The target was a lipid/polyisoprenoid-binding YceI-like domain-containing protein from Streptomyces.

Target sequence: MAVFGNTVEFKPGTGTYTIDPAQSTVRFRIRNFFGLAVVRGTFAVSGGELVVGDPAESSTVEAVVSAASIDTGNEKRDAHVREAGFLDVATHTEMHFRGERVEAGDGAYLVHGRLTVRGISKPAALTLDAVSGDERRLVCHAVTTVDRYAFGVTKGKGSMGRHLTLDLDVVAERR

Starting nanobody, numbered sequentially along the chain: EVQLVESGGGLVQAGGSLRLSCVASGINIGNNVLAWYRQPPGNERDWVATIGRDGSVYADSVKGRFTVSRDNAKNTLYLQMNSLEPEDTATYYCWDLNNFIWGQGTLVTVSS

The two are predicted to dock like this:
């Protein structure tokens, strides 16, 4: 099994893998009040697809995340985040990542693509630092940082952090 | 029922001082992250100061003039406001990050 570190040793078989929403999750954290507080939460993955190519750099990914699934452990906060001033879930039900280019790096892969939040699409990159599995499954871990201002989520300047750290755990099954 | 109730607001002359209180009920404020915000007339709610487990932080506009503190025995958050200026005029709200709850506010008016 691959372990988080500087080397990705597992070489998945080529083909199409469907993301398993039940076993996949997005975890985030944001630092508020100059680090006096850290708010953590999750989003549910709705679905998506990984196409593993040969060479690995030709691989693509699409992932869909439910905006309404925000869960910080506090219902009042979650409702507030769903409002028009934040995620605007009534208008923008899904967030989407489309990986367009994979680059092999020092101990990891960098997945370049586009992230869509609140209907705004921006370049984004994921650091894929663990890949494991077998002939039927992929298990992946990735990290990224998201600039909420780039997506129009600008409330709370001065007290709420601008950048979110995301940890993504994705399980996908071969088609 | 969880509530935060602010008091201590009023009319004060520029250069003066006020101490605001925020009494919590239905929760123990303990080491919660607690903050003061203010809403100047016709403007959005602005952050003022925050107290956490390991310290306090302040907005640049109030540093050196305002001090946030708490008294856990009284379940109360305080804001000591010194050297008040007319631009400090606002409704002041306390807020609990852990419970995501606001108080109802207390009006501070600073006259020149």
């Amino acid at each position: 099994m691959a372990v988080f570190g500087n080397t990705v040793e597992f070489k998945p078989g080529t083909g199409t893998y469907t993301i398993d929403p039940a076993q996949s999750t997005v975890r985030f954290r944001i630092r508020n009040f100059f680090g006096l507080a850290v708010v953590r939460g999750t989003f549910a993955v709705s679905g998506g697809e990984l196409v593993v190519g040969d060479p690995a750099e030709s691989s693509t990914v699409e992932a869909v995340v439910s905006a309404a699934s925000i869960d910080t452990g506090n219902e009042k906060r979650d409702a507030h985040v769903r409002e028009a001033g934040f995620l605007d879930v009534a208008t923008h039900t899904e967030m989407h990542f489309r990986g367009e280019r994979v680059e092999a790096g020092d101990g990891a892969y960098l997945v370049h693509g586009r992230l869509t939040v609140r209907g705004i699409s921006k370049p984004a990159a994921l650091t894929l630092d663990a890949v494991s599995g077998d002939e039927r499954r992929l298990v992946c871990h990735a990290v990224t940082t998201v600039d909420r201002y780039a997506f129009g989520v600008t409330k709370g300047k001065g007290s709420m952090g601008r950048h979110l750290t995301l940890d993504l755990d994705v399980v996908a099954e071969r088609r | 029922e969880v509530q935060l109730v602010e008091s201590g607001g009023g009319l004060v002359q520029a250069g003066g001082s006020l101490r605001l209180s925020c009494v919590a009920s239905g929760i123990n404020i303990g080491n919660n992250v607690l903050a003061w915000y203010r809403q100047p007339p016709g403007n959005e709610r602005d952050w003022v100061a925050t107290i956490g487990r390991d310290g306090s932080v302040y907005a640049d506009s109030v540093k050196g003039r305002f001090t946030v503190s708490r008294d856990n025995a009284k379940n109360t958050l305080y804001l000591q406001m010194n050297s008040l200026e007319p631009e400090d005029t606002a409704t002041y709200y306390c807020w609990d990050l852990n419970n995501f709850i606001w108080g109802q506010g207390t009006l501070v008016t600073v006259s020149s």

All structures, and all gains, losses and ties in binding, were computed rather than measured.

The first candidate, V33W with F100Y, was predicted to leave the binder far less able to bind the target. Originally, the binder's Val33 in CDR1 rested against target Phe33 and Ala37, while its Phe100 in CDR3 lay against the target's helical Lys76, Arg77 and His80. The variant could not be placed reliably. Tryptophan may have been too bulky, but neither mutation was tested alone, and both were dropped.

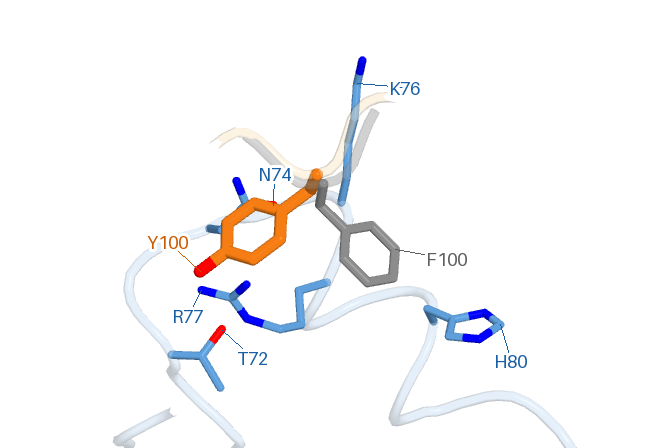
F100Y laid onto the earlier pose near target Lys76, Arg77 and His80, with the old side chain gray, the new one orange and target residues blue. Dashes in these pictures mark polar contacts in a single prediction; the discussion ignores those that don't recur across predictions.

In the next candidate, G55E and I101L made the modelled binder less sticky toward the target. Glu55 in CDR2 leaned on target Leu36, which glycine had only grazed, and Leu101 in CDR3 stayed as marginal to target Lys76 as isoleucine had been. Elsewhere, the binder's Trp95 lost its contact with target Phe33, which may have outweighed the gain. Neither mutation was kept.

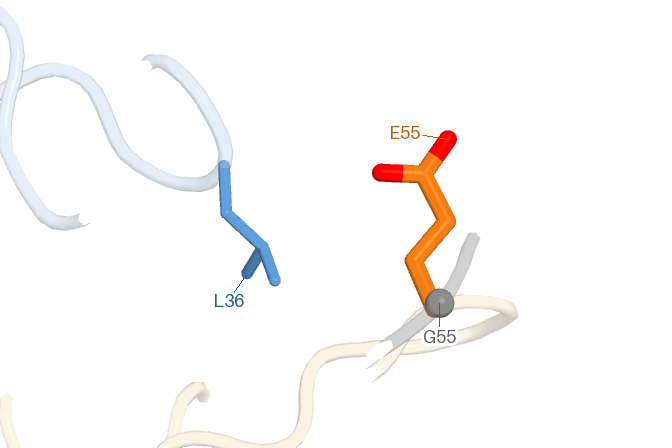
G55E beside target Leu36.

Versus the best design so far, still the starting sequence, V33D with S56M was predicted to bind far worse. No dependable pose emerged. Aspartate put a charge where valine had met the nonpolar target residues Phe33 and Ala37, a plausible penalty, though replacing the binder's Ser56, at the fringe of target Leu36, could also have contributed. The pair was discarded.

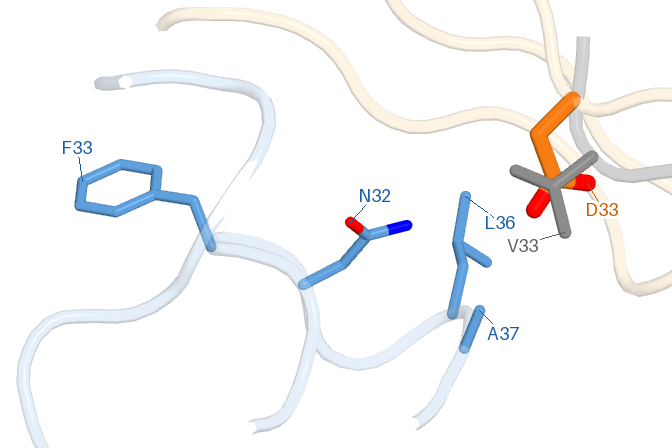
V33D with target Asn32, Phe33, Leu36 and Ala37.

Adding T50S, L97P and N98D was expected to make binding about the same. In CDR2, Ser50 kept threonine's contact with target Phe33 but not with Leu36. In CDR3, Pro97 traded target Val39 for Phe33 while preserving the backbone hydrogen bond to Arg77, and Asp98 formed a backbone hydrogen bond to target Asn74, which asparagine had only brushed. The binder's Trp95 again lost target Phe33. Gains and losses seemed to cancel, and the starting design stayed.

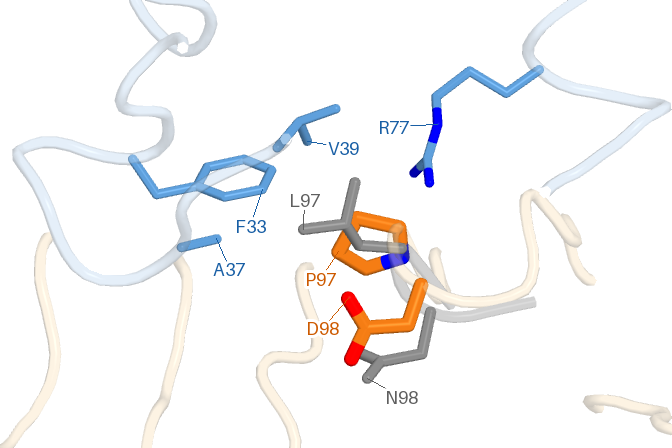
L97P and N98D with target Phe33, Ala37, Val39 and Arg77.

The N98K and F100L variant was computed to be far less able to bind. It had no trustworthy pose. Leucine removed the flat ring that had lain against target Lys76, Arg77 and His80, and lysine brought a positive charge near that already basic patch. Either could have been responsible, and both were left behind.

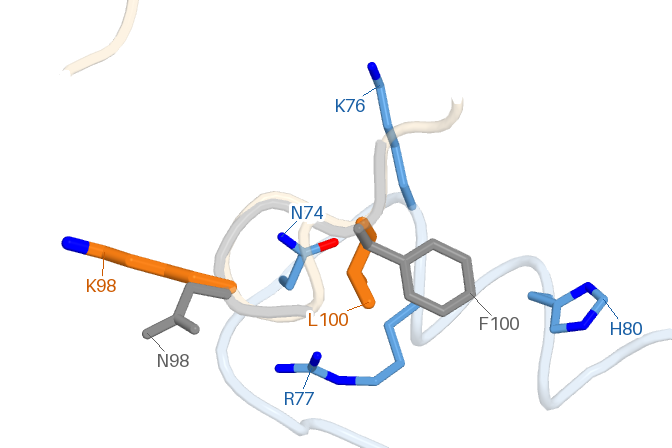
F100L and N98K laid onto the earlier pose near target Asn74, Lys76, Arg77 and His80.

In the following candidate, L97F and N99L rendered the binder stickier in the prediction. Phe97 retained leucine's contact with target Val39 and its backbone hydrogen bond to Arg77, and also reached Ala37. Leu99 kept the backbone hydrogen bond to target Asn74, which did not need an asparagine side chain, and the binder's Ile101 settled against target Lys76. Fuller coverage of the nonpolar strand was a likely benefit, although the mutations were not separated. This became the best design so far.

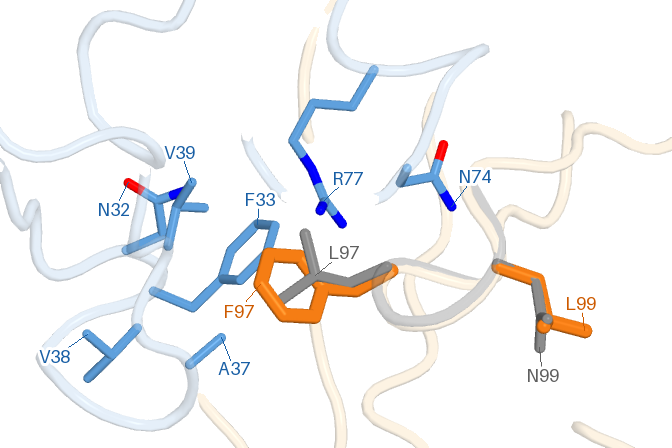
L97F and N99L with target Ala37, Val39, Asn74, Arg77 and their neighbors.

Against that new design, V33A with S56Q was predicted to bind far worse. The complex could not be modelled with confidence. Alanine may have been too small to replace valine against target Phe33 and Ala37, while the effect of glutamine at the edge of target Leu36 was unknown. Neither was carried forward.

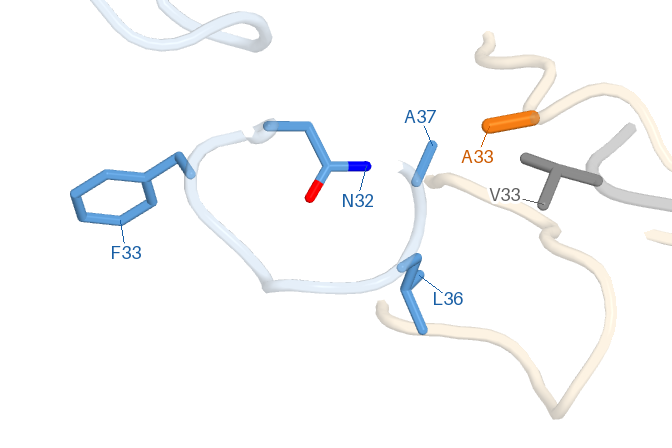
V33A with target Asn32, Phe33, Leu36 and Ala37.

Introducing T50K, G52W and L99N was expected to make binding far weaker. No convincing arrangement was found. Asn99 merely restored a residue that had worked in the starting pose, so suspicion fell on CDR2. There, lysine put a long, charged chain where threonine had touched target Phe33, and tryptophan replaced a glycine just within reach of target Leu36. All three were dropped.

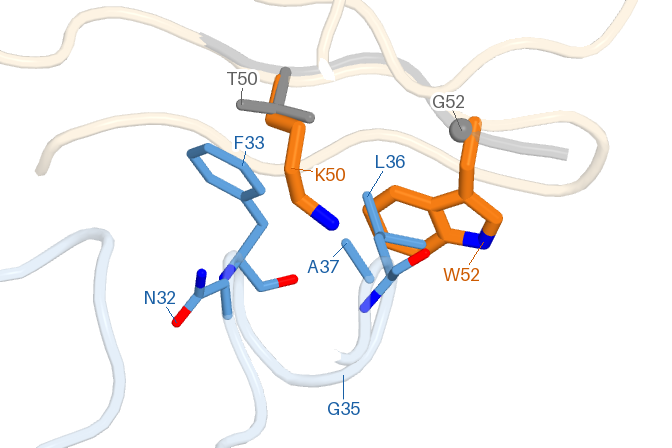
T50K and G52W laid onto the earlier pose near target Phe33, Gly35, Leu36 and Ala37.

The G55S and N98D variant was predicted to leave the binder about as able to bind as before. Ser55, like glycine, only skimmed target Leu36, and Asp98 again made a backbone hydrogen bond to target Asn74. The binder's Val33 also picked up target Leu36, and its Phe97 picked up target Phe33. The contacts did not explain why these additions brought no benefit, and the best design so far stood.

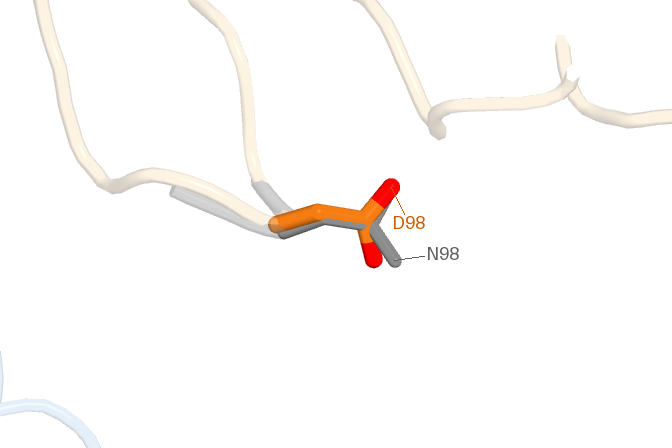
N98D, with no target residue close enough to be drawn.

In another candidate, T50I, F100I and I101L made the modelled binder far less sticky. Its position on the target became uncertain. All three new residues were hydrophobic, but isoleucine could not reproduce the flat face of the binder's Phe100 against target Lys76, Arg77 and His80. The changes next to target Phe33 at position 50 and target Lys76 at position 101 may have added to the damage. None was retained.

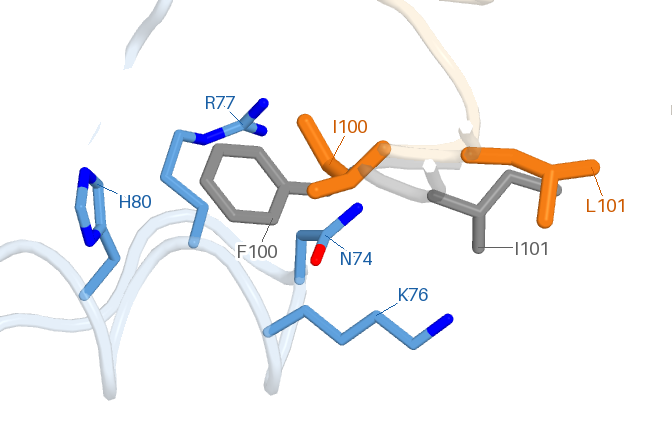
F100I and I101L with target Asn74, Lys76, Arg77 and His80.

Versus the best design so far, V33I with G55S and N98A was predicted to bind better. Ile33 stayed on target Ala37 but gave up valine's contact with Phe33, and Ser55 remained at the margin of target Leu36. Ala98 gained a backbone hydrogen bond to target Asn74. Since aspartate had made that bond without an overall gain, the bond alone was an unlikely explanation, and no single mutation could be credited. All three joined L97F and N99L in the new best design so far.

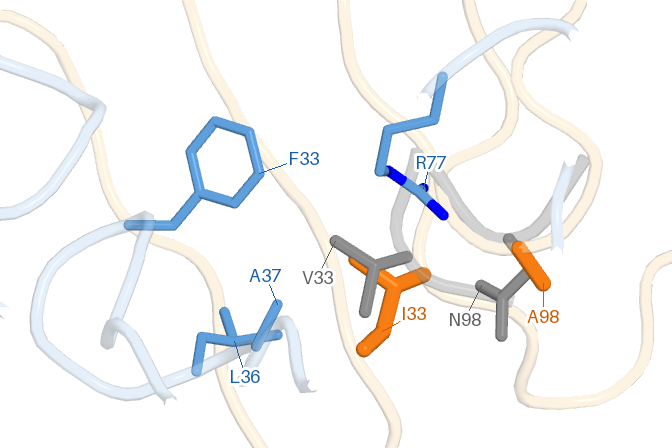
V33I and N98A with target Phe33, Leu36, Ala37 and Arg77.

Adding T50F and G52V was expected to make binding far weaker. The variant found no reliable placement. The binder's Thr50 had fitted against target Phe33 and Leu36, with its Gly52 close by, and enlarging both probably crowded this part of CDR2. The pair was set aside.

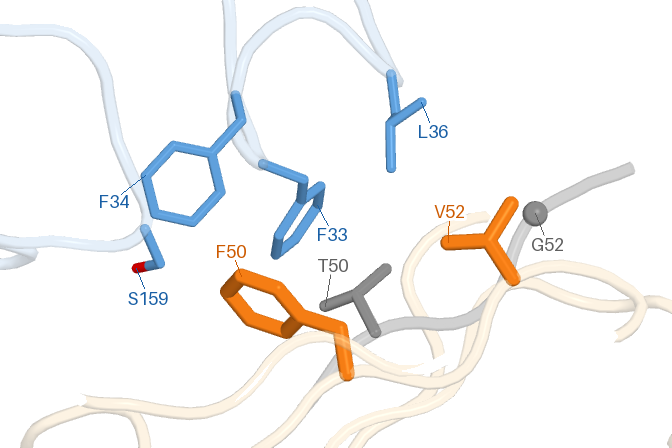
T50F and G52V with target Phe33, Phe34, Leu36 and Ser159.

The A98N and F100Y variant was computed to be less able to bind. Tyr100 preserved the ring's contacts with target Lys76, Arg77 and His80 and added a hydrogen bond to His80. However, the binder's Asn98 and Leu99 both lacked the earlier backbone hydrogen bonds to target Asn74, and a salt bridge between framework Glu44 and target Lys155 disappeared. The new bond apparently did not repay those losses, so neither mutation was kept.

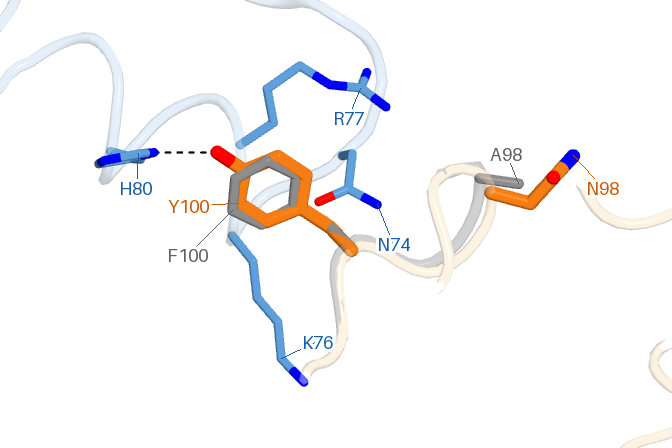
F100Y and A98N with target Asn74, Lys76, Arg77 and His80.

In the next candidate, F97I and F100L rendered the binder far less sticky in the prediction. No credible complex resulted. The mutations took one ring off target Ala37 and Val39 and another off the target helix. Position 97 had accepted leucine and proline earlier, so losing the ring at position 100 seemed the likelier cause. Both phenylalanines stayed.

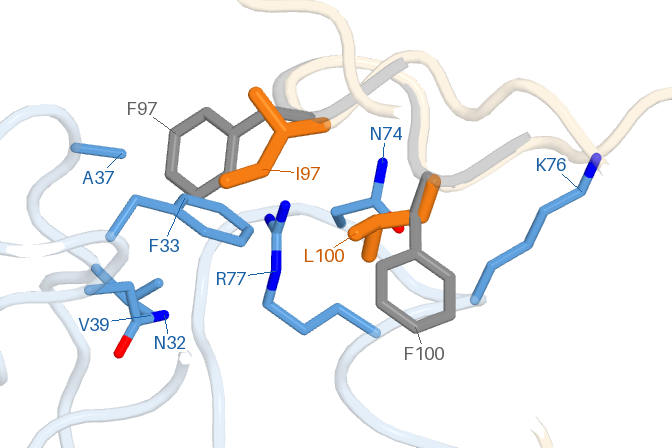
F97I and F100L laid onto the earlier pose near target Ala37, Val39, Lys76 and Arg77.

Compared with the best design so far, T50S with F97N and L99F was predicted to bind far worse. The pose was too uncertain to read. Ser50 had been tolerated in an earlier combination, which pointed toward CDR3. Polar Asn97 was probably a poor partner for target Ala37 and Val39, and Phe99 might have disturbed the backbone near target Asn74. The set was discarded.

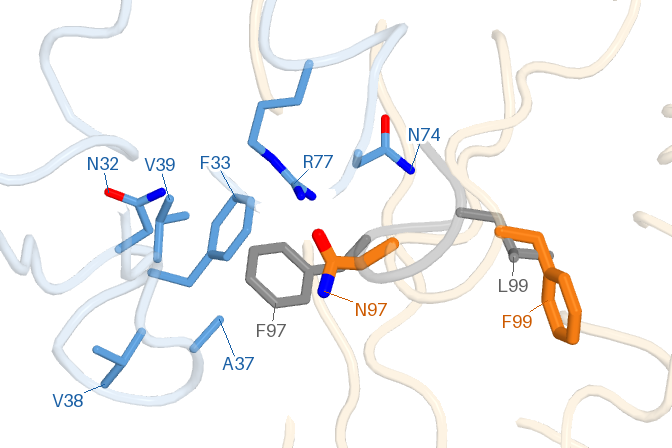
F97N and L99F laid onto the earlier pose near target Ala37, Val39, Asn74 and Arg77.

Introducing S55P, A98V and I101V was expected to make binding far weaker. The binder could not be positioned with confidence. Proline could have distorted CDR2 near target Leu36, branched Val98 could have strained the backbone that bonded to target Asn74, and Val101 offered less surface to target Lys76. These possibilities were not separated, and nothing was carried forward.

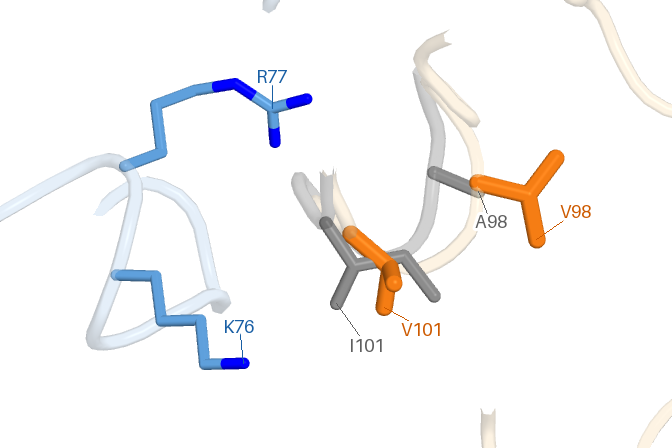
A98V and I101V with target Lys76 and Arg77.

The T50I, V57L and I101D variant was predicted to leave the binder far less able to bind. Ile50 kept threonine's contacts with target Phe33 and Leu36, and Asp101 formed a salt bridge with target Lys76. Yet Leu57 in CDR2 and framework Trp47 both lost target Phe33, and the binder's Glu44 lost its salt bridge to target Lys155. The binder's Phe97 reached target Phe33 but gave up its backbone hydrogen bond to Arg77. The larger CDR2 residues may have shifted the whole fit, and the candidate was dropped.

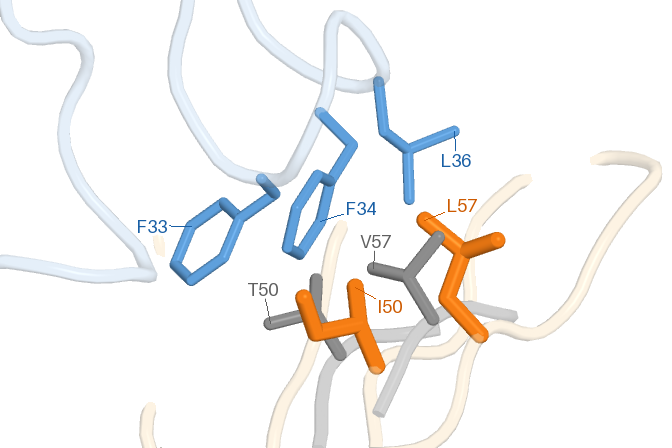
V57L and T50I with target Phe33, Phe34 and Leu36.

In a further candidate, W95M and F100E made the modelled binder far less sticky. No dependable pose remained. Methionine removed the ring that had met target Phe33, and glutamate, though opposite in charge to target Lys76 and Arg77, lacked phenylalanine's broad face. Either loss could have mattered, and neither mutation was kept.

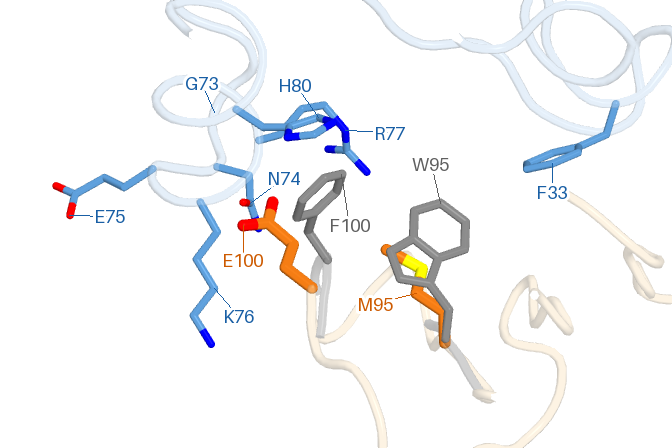
F100E and W95M laid onto the earlier pose near target Phe33, Lys76, Arg77 and His80.

The best design overall carried V33I, G55S, L97F, N98A and N99L. It was predicted to bind far better than the starting nanobody, with moderate confidence in the modelled interface.

Final sequence: EVQLVESGGGLVQAGGSLRLSCVASGINIGNNILAWYRQPPGNERDWVATIGRDSSVYADSVKGRFTVSRDNAKNTLYLQMNSLEPEDTATYYCWDFALFIWGQGTLVTVSS

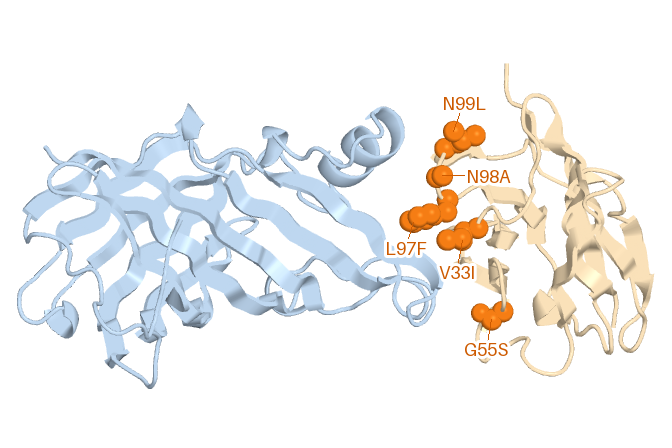
The final complex, with the target pale blue, the binder pale orange and side chains that differ from the start as orange spheres.

Taken together, the predictions favored a close, largely nonpolar fit around target Phe33, Phe34 and Leu36, supplied by the binder's Trp47, Thr50, Val57 and Trp95. Against the target strand, they favored a medium, branched hydrophobic residue at binder position 33 for Ala37, and phenylalanine at position 97 for Ala37 and Val39. On the target helix, they favored an aromatic ring at binder position 100, with Ile101 beside Lys76. The favored polar contacts were backbone hydrogen bonds from the binder's Phe97 to target Arg77 and from its Ala98 and Leu99 to target Asn74, along with the salt bridge from its Glu44 to target Lys155.

Although mutations were always tested in combination, the predictions argued against enlarging binder positions 50 and 52, placing a tiny, charged or very bulky residue at 33, or removing the ring at 100. They also did not favor a new hydrogen bond or salt bridge when it came at the expense of the existing fit.